The binder, an antibody Fv, covers a helical face of the bacterial ribosome hibernation promoting factor, along with the N-terminal strand and nearby loops.

Target sequence: MFLELTGQNVKLTDGIRRQISHKFNKLDQFSHMPTKVHVVLSVHKLEHKIQATMHLPQNDLHAVASSKDMYKTIDMVLHKLKTQLNKVKDKMTAHH

Starting Fv: VH: QVQLVQSGAEVKKPGASVKVSCKASGYTFTDYEIGWFRQAPGQGLEWIGDIYPNVHLTNYNEIFKGKATMTADTSTNTAYMELSSLRSEDTAVYYCSRSSFDGSKVYWGQGTLVTVSS VL: DIQMTQRPDSLSASVGDRVTMSCKSSQSIYDSYTGKDMLTWYQQKPGQPPKLLIYWASKRASGVPDRFSGSGSGTDFTFTISSLQPEDIATYYCQNHYDTPKTFGQGTKVEIK

Co-folded model of the target and the binder:
């Protein structure tokens, strides 16, 4: 997995970089495919928003979440991506 | 037991390149970042950058961009750092390190002396 | 870039003495996401790699003796050896773990009189 992080009007501290890297690393173990993931972080007032685009061979997956806690928002985006990955895997195995 | 074993000392001429290796054992290589540092003789420590091996996320000190290239091979549990266009001021001991997620545990390689002389 | 300034550059003390050194960052290194001051203290003995002593400004790493402690917040940090031992001869570095570049202080060299 190739991971890119972009901060829009928010500082990407070392703590945030380590958290995203650690948690997305666990998601890569789930996919077993060479993928590119672009993660965009932003903060507006008290809303911590994360947008993730995962580029798979046949399609892109998109997840968006926001909350008052950036770490919680990371978990919400990962959950949405994992749910979508499970659906993609189910379609691939159903072709038997 | 966590171990980071670095490649041996190197002597290079100005303008050459060097690739330092850092072989990890005793832990799941893909779960942790690898940091790279240098220390010139009699000088302090400089952070070069870090790499998350499985997600290929790199973060460089700006002064090393275009100078250092960090890579990782997850099939051999080995991290690499290549330095290009070597100059005499690049003479230093180069270290790899592995930090725990929260920074509470840090393991260091033994260091690799790179000497650049004509 | 965050600059880390250590003082003094060197010191000499007797076995059993209390030793104190400072580290000052050019801007706050408090991370609101972790709730911690992202300062690390390392010990480096001649010919050896650095060893982690303190993380989060004040938290002792596992296996580090109780005589080593850290304190401070924001921009002003202090490292203390409560009773200097012969094996504590080393150079001590602070490092910013808040932002990149993850800069080090220039170090404080500790010697025995």
């Amino acid at each position: 997995m190739f991971l890119e992080l972009t901060g829009q009007n928010v500082k990407l501290t070392d703590g945030i970089r380590r958290q995203i890297s650690h948690k997305f690393n666990k998601l890569d173990q789930f996919s077993h495919m060479p993928t590119k993931v672009h993660v965009v972080l932003s903060v507006h007032k008290l809303e911590h928003k994360i947008q993730a685009t995962m580029h798979l061979p046949q399609n892109d997956l998109h997840a968006v979440a926001s909350s008052k806690d950036m770490y919680k928002t990371i978990d919400m985006v990962l959950h949405k991506l994992k749910t979508q990955l499970n659906k993609v895997k189910d379609k691939m195995t159903a072709h038997h | 037991q966590v171990q980071l074993v670095q490649s041996g000392a190197e002597v290079k001429k100005p303008g050459a390149s060097v690739k330092v290796s850092c072989k990890a054992s005793g832990y799941t290589f893909t779960d942790y970042e690898i940091g790279w540092f240098r220390q010139a003789p009699g000088q302090g420590l400089e952070w070069i950058g870090d790499i998350y091996p499985n997600v290929h996320l790199t973060n460089y000190n700006e002064i090393f961009k275009g100078k250092a290239t960090m890579t990782a091979d997850t099939s051999t549990n080995t991290a690499y750092m290549e330095l290009s266009s070597l100059r005499s001021e690049d003479t230093a001991v180069y270290y790899c390190s592995r930090s725990s997620f929260d920074g509470s545990k840090v393991y260091w390689g033994q260091g690799t002396l790179v000497t650049v002389s004509s | 870039d965050i600059q880390m300034t250590q003082r003094p550059d060197s010191l000499s003390a007797s076995v059993g003495d209390r030793v104190t050194m400072s580290c000052k960052s050019s801007q706050s290194i408090y991370d609101s996401y972790t709730g911690k001051d992202m300062l690390t203290w390392y010990q480096q003995k001649p010919g050896q790699p650095p060893k982690l002593l303190i993380y989060w400004a004040s938290k002792r790493a596992s296996g580090v003796p109780d005589r080593f402690s850290g304190s401070g917040s924001g921009t002003d940090f202090t490292f203390t050896i409560s009773s200097l031992q012969p094996e504590d001869i080393a150079t001590y570095y602070c490092q910013n773990h808040y932002d990149t570049p993850k800069t080090f202080g220039q170090g404080t060299k500790v010697e025995i009189k």

Numbering is sequential along each chain. H: and L: mark the binder's heavy and light chains, and unprefixed residues belong to the target. All structures and outcomes are computed, with no experimental confirmation. Each step mutates the parent, the best design so far.

The first step, H:Gly103Leu, changes a CDR-H3 glycine that only grazes Arg18. With this mutation we see tighter predicted binding, and the variant becomes the parent. The leucine lies against Arg18, probably covering the nonpolar part of its side chain.

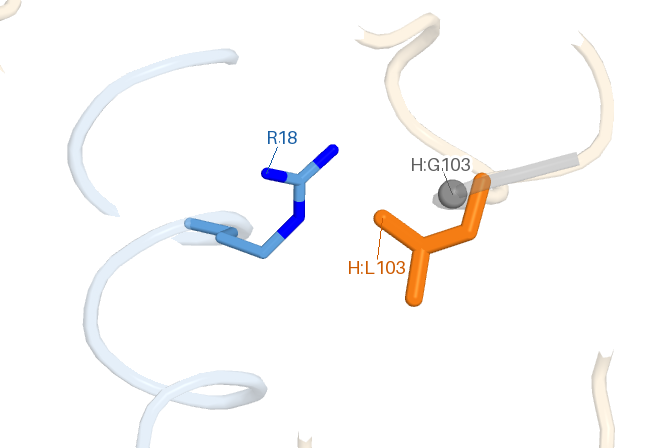
H:Gly103Leu beside Arg18, with the old side chain in gray, the new one in orange and target residues in blue. Here and below, any dashes link polar atoms that lie close in one sampled model; the text counts only contacts that most of the models share.

H:Leu57Ile alters a CDR-H2 residue resting on Leu5. The variant is predicted to perform on par with the parent and is not kept. Isoleucine meets Leu3 and Ser21 instead, apparently an even trade.

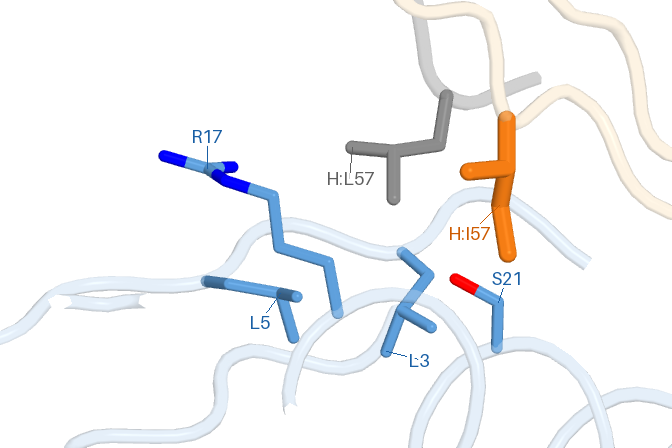
H:Leu57Ile with Leu3, Leu5, Arg17 and Ser21.

In CDR-L3, L:Asp99Tyr replaces an aspartate that forms a salt bridge with Lys11. Modeling suggests that the binder gains affinity, and the mutation is carried forward. The ring spans Lys11, Leu12 and Thr13, and covering this loop seems worth more than the ion pair.

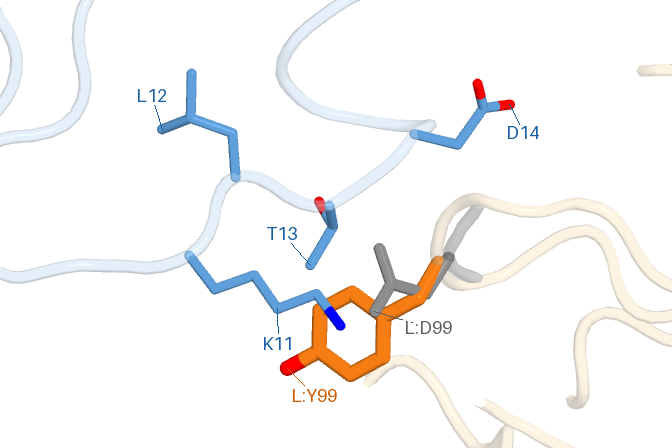
L:Asp99Tyr with the loop from Lys11 to Asp14.

L:Tyr33Asp removes a CDR-L1 ring that touches Tyr71. The binder is expected to be about as able to bind, so the parent stands. Aspartate still reaches Tyr71 but sits near the like-charged Asp69, and the contacts do not explain why this is tolerated.

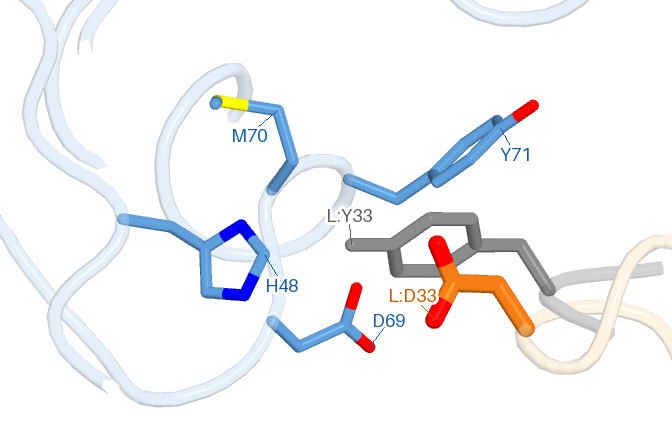
L:Tyr33Asp with His48, Asp69, Met70 and Tyr71.

L:Tyr99Phe takes the hydroxyl off the ring covering Lys11 to Thr13. Compared with the parent, the variant shows essentially no change in predicted affinity, and tyrosine stays. Phenylalanine keeps Lys11 and Thr13, so the hydroxyl and the Leu12 contact appear dispensable.

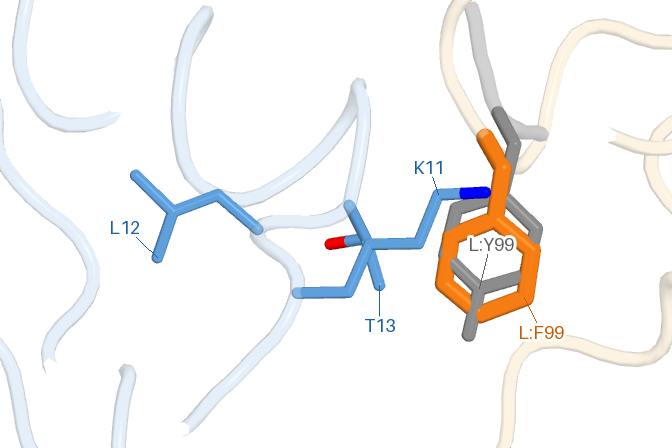
L:Tyr99Phe with Lys11, Leu12 and Thr13.

H:Val55His changes a CDR-H2 valine that contacts Met1, Leu3 and Asn25 and pairs its backbone with Leu3. Here we see looser predicted binding, and the variant is dropped. Histidine gains a hydrogen bond to Asn25 but loses the backbone pairing, which suggests that a polar ring fits this strand edge poorly.

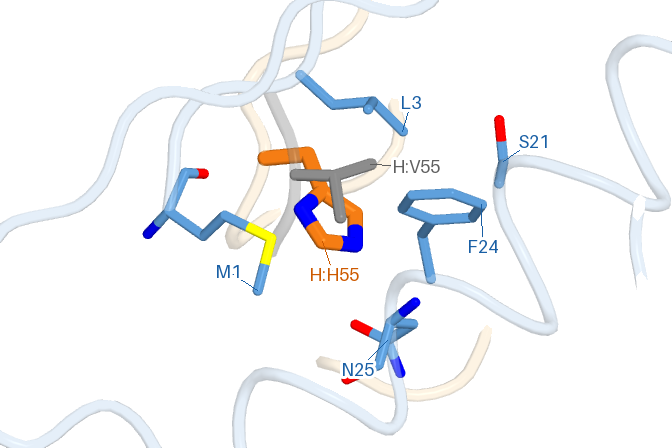
H:Val55His with Met1, Leu3, Ser21, Phe24 and Asn25.

The next step combines H:His56Asn, H:Leu57Phe and L:Tyr99Asp, whose parent residues touch Phe2, the Leu3/Leu5 pair and the Lys11 loop, respectively. The variant is predicted to perform worse and is set aside. H:Asn56 keeps Phe2, H:Phe57 adds Arg17, and L:Asp99 regains its salt bridge while releasing Leu12 and Thr13. Undoing the earlier gain at L:99 is a plausible cause, although this step cannot separate the mutations.

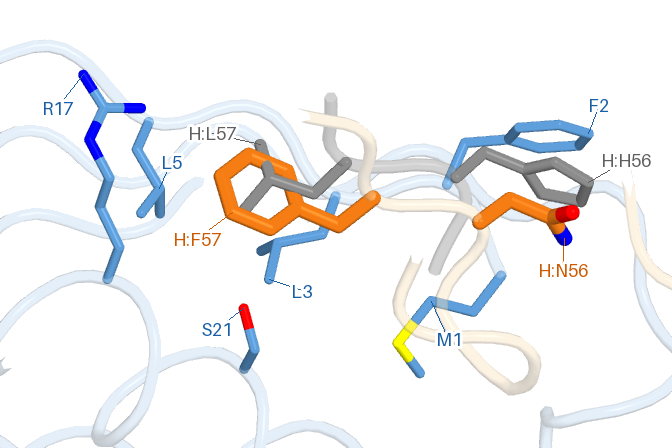
H:Leu57Phe and H:His56Asn with Met1, Phe2, Leu3, Leu5, Arg17 and Ser21.

H:Tyr52Phe removes the hydroxyl from a CDR-H2 ring next to Ser21. In the model the binder gains affinity, making this the new parent. Phenylalanine touches Arg18 as well as Ser21, perhaps settling against the helix more easily with no polar group to accommodate.

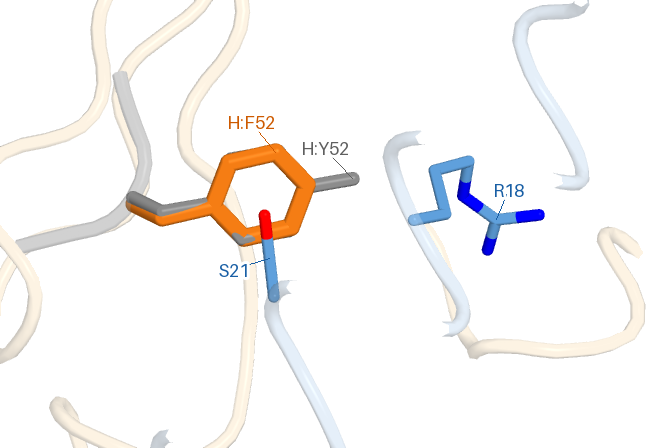
H:Tyr52Phe with Arg18 and Ser21.

H:Asn54Asp puts a charge on a CDR-H2 residue that hydrogen-bonds to Asn25 and Asp28. The change is expected to leave the binder less able to bind and is rejected. Both bonds disappear, probably because aspartate lacks the amide donor and is repelled by Asp28.

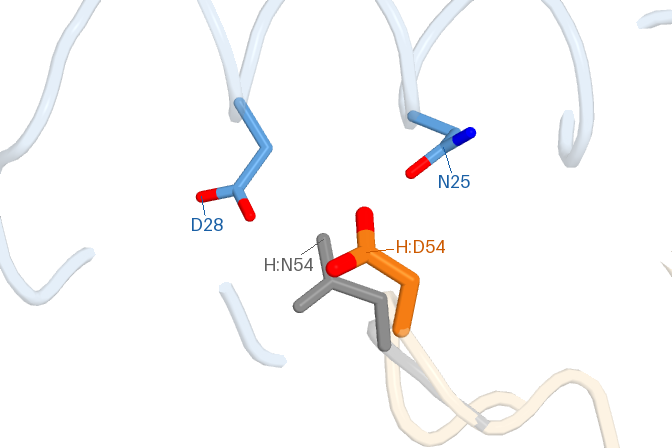
H:Asn54Asp with Asn25 and Asp28.

H:Glu33Asp, L:His97Ser and L:Tyr99Asp are then introduced together. In the parent, the CDR-H1 glutamate pairs with Arg18 close to Asp14, the CDR-L3 histidine hydrogen-bonds to Asp14, and the tyrosine covers the Lys11 loop. The variant shows a large loss of predicted affinity and is discarded. H:Asp33 keeps the salt bridge, but L:Ser97 hardly reaches Asp14 and L:Asp99 contacts only Lys11. Weakening neighboring holds on this loop and helix end may compound the cost, though the shares are unknown.

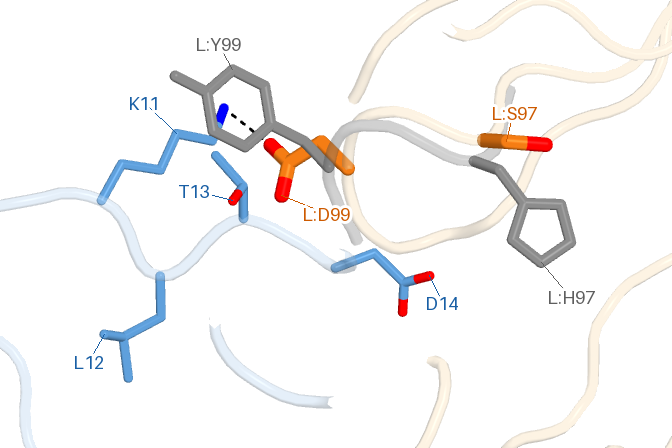
L:Tyr99Asp and L:His97Ser with Lys11, Leu12, Thr13 and Asp14.

L:Lys102Tyr replaces the CDR-L3 lysine that forms a salt bridge with Asp14. Predicted binding loosens, and lysine is retained. Tyrosine hydrogen-bonds to Asp14, likely a poor substitute for a countercharge, and the backbone bonds from H:Ser100 and H:Phe101 to Arg18 also vanish.

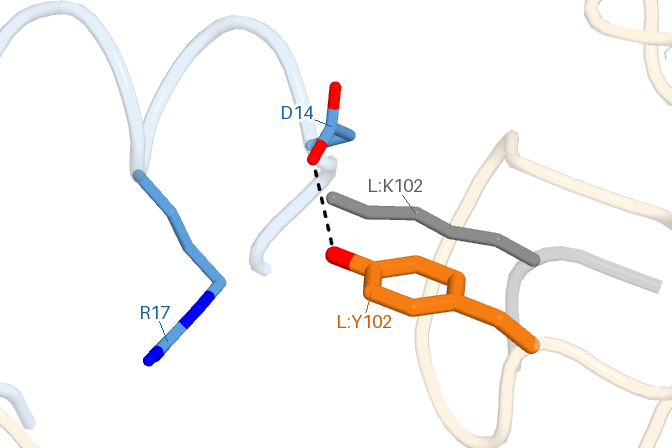
L:Lys102Tyr with Asp14 and Arg17.

H:Leu103Ala shortens the side chain lying against Arg18. This variant is predicted to perform far worse than the parent and goes no further. Alanine makes no stable target contact. Together with the glycine comparison, this implies that the position needs enough length to reach Arg18.

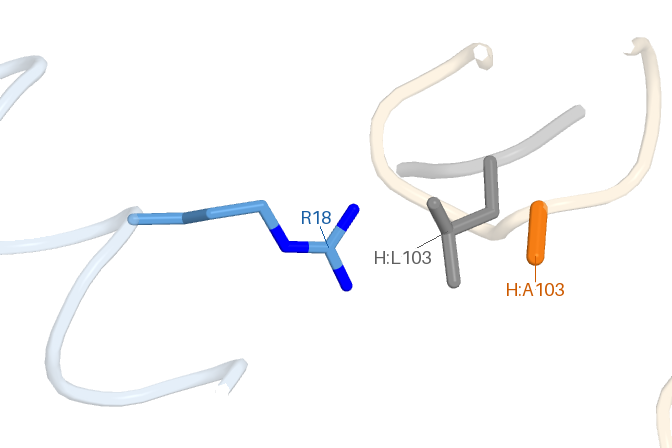
H:Leu103Ala with Arg18.

H:Val55Ile enlarges the valine that sits among Met1, Leu3 and Asn25. Modeling indicates a gain in affinity, and the mutation joins the parent. Isoleucine preserves the backbone pairing with Leu3 and extends to Ser21, plausibly filling the space between strand and helix better. H:Glu33 also switches its salt bridge from Arg18 to Arg17, which H:Asp50 engages too, so the benefit may not be purely local.

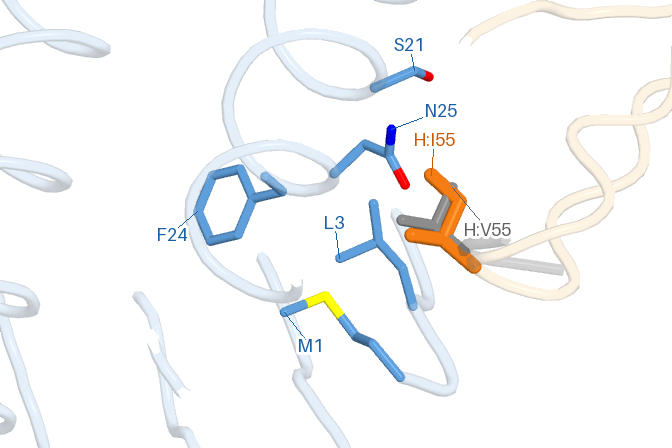
H:Val55Ile with Met1, Leu3, Ser21, Phe24 and Asn25.

H:Phe101Trp enlarges a CDR-H3 ring that contacts Arg18, Gln19 and His22. The resulting binder is expected to bind less well, so phenylalanine remains. Tryptophan keeps the backbone hydrogen bond to Arg18 but loses Gln19, suggesting that the larger ring fits this stretch of helix less closely.

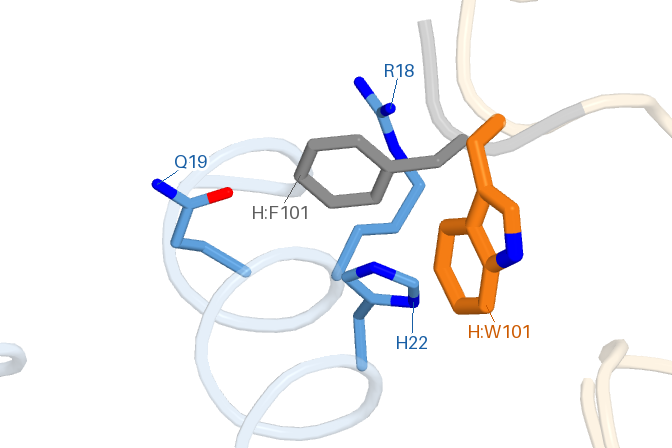
H:Phe101Trp with Arg18, Gln19 and His22.

Another step combines H:His56Asn, H:Leu57Phe and L:Thr34Glu. The histidine touches Phe2 and bonds to the Met1 backbone, the leucine contacts Leu3 and Leu5, and the CDR-L1 threonine rests on Tyr71. Relative to the parent, the variant shows a gain in predicted affinity, and all three mutations are carried forward. H:Asn56 preserves the histidine's contacts, H:Phe57 adds Ser21, and L:Glu34 forms a salt bridge with Arg18 and a hydrogen bond to Tyr71, while the salt bridges to Arg17 are lost. The glutamate is a chemically plausible contributor, but no variant isolates it.

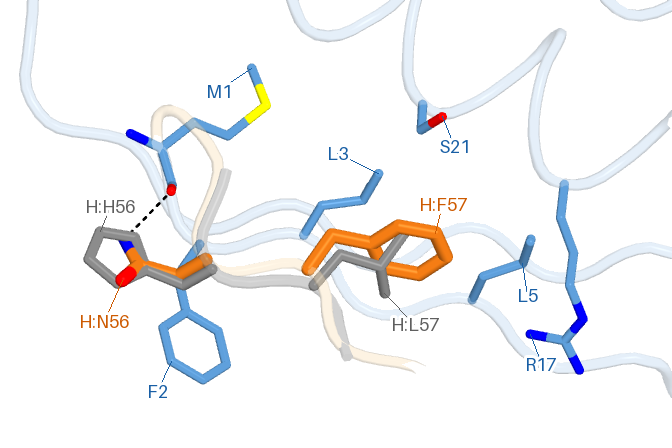
H:Leu57Phe and H:His56Asn with Met1, Phe2, Leu3, Leu5, Arg17 and Ser21.

L:Tyr99Thr swaps the ring over Lys11, Leu12 and Thr13 for a small polar side chain. Predicted binding holds steady, and the parent is unchanged. Like phenylalanine, threonine touches Lys11 and Thr13. The advantage over aspartate may therefore come from an uncharged residue reaching Thr13, with no need for a ring.

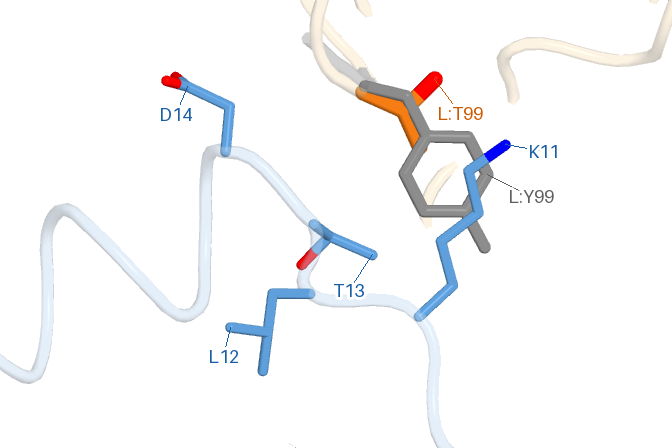
L:Tyr99Thr with the loop from Lys11 to Asp14.

H:Asn56Lys, L:Glu34Ile and L:His97Ser together replace residues that hydrogen-bond to the Met1 backbone, Tyr71 and Asp14, respectively, with the glutamate also pairing with Arg18. The variant is predicted to perform worse and is not adopted. H:Lys56 keeps only Phe2, while L:Ile34 and L:Ser97 make only marginal contact. The lost polar interactions probably account for the decline, though it cannot be assigned to any one mutation.

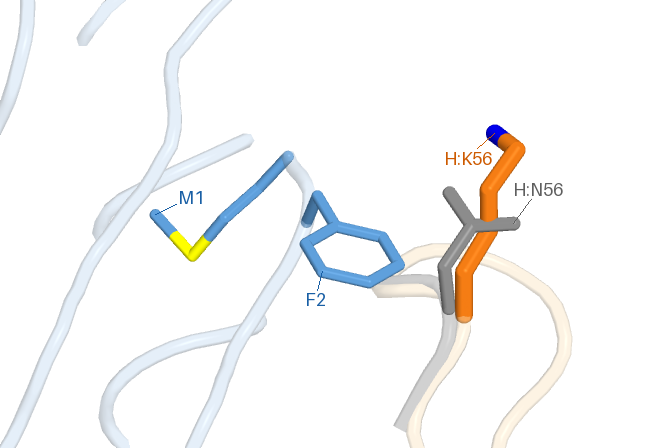
H:Asn56Lys with Met1 and Phe2.

The best design overall carries H:Tyr52Phe, H:Val55Ile, H:His56Asn, H:Leu57Phe, H:Gly103Leu, L:Thr34Glu and L:Asp99Tyr. It is predicted to bind far better than the starting Fv, with a confidently modeled interface.

Final Fv: VH: QVQLVQSGAEVKKPGASVKVSCKASGYTFTDYEIGWFRQAPGQGLEWIGDIFPNINFTNYNEIFKGKATMTADTSTNTAYMELSSLRSEDTAVYYCSRSSFDLSKVYWGQGTLVTVSS VL: DIQMTQRPDSLSASVGDRVTMSCKSSQSIYDSYEGKDMLTWYQQKPGQPPKLLIYWASKRASGVPDRFSGSGSGTDFTFTISSLQPEDIATYYCQNHYYTPKTFGQGTKVEIK

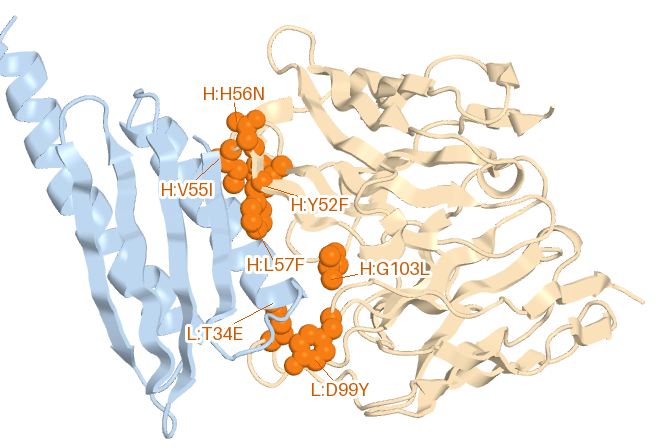
The final complex, with the target in pale blue, the binder in pale orange and side chains that differ from the start as orange spheres.

For this target, the predictions favor well-fitted nonpolar side chains along the helix from Arg18 to Asn25: leucine at H:103 and phenylalanine at H:52 and H:101. Beside the N-terminal strand, they favor isoleucine at H:55 with its backbone paired to Leu3, while H:57 accepts several hydrophobic residues. The Lys11 loop suits an uncharged residue at L:99 that reaches Thr13.

The favored polar partners are an amide at H:54 for Asn25 and Asp28, and lysine at L:102 for Asp14. Histidine at L:97 for Asp14, glutamate at L:34 for Arg18 and Tyr71, and a hydrogen bond from H:56 to Met1 also look useful, although that evidence comes only from combined mutations. The predictions argue against aspartate at H:54 or L:99, histidine at H:55, tryptophan at H:101, tyrosine at L:102, and any residue at H:103 too short to reach Arg18.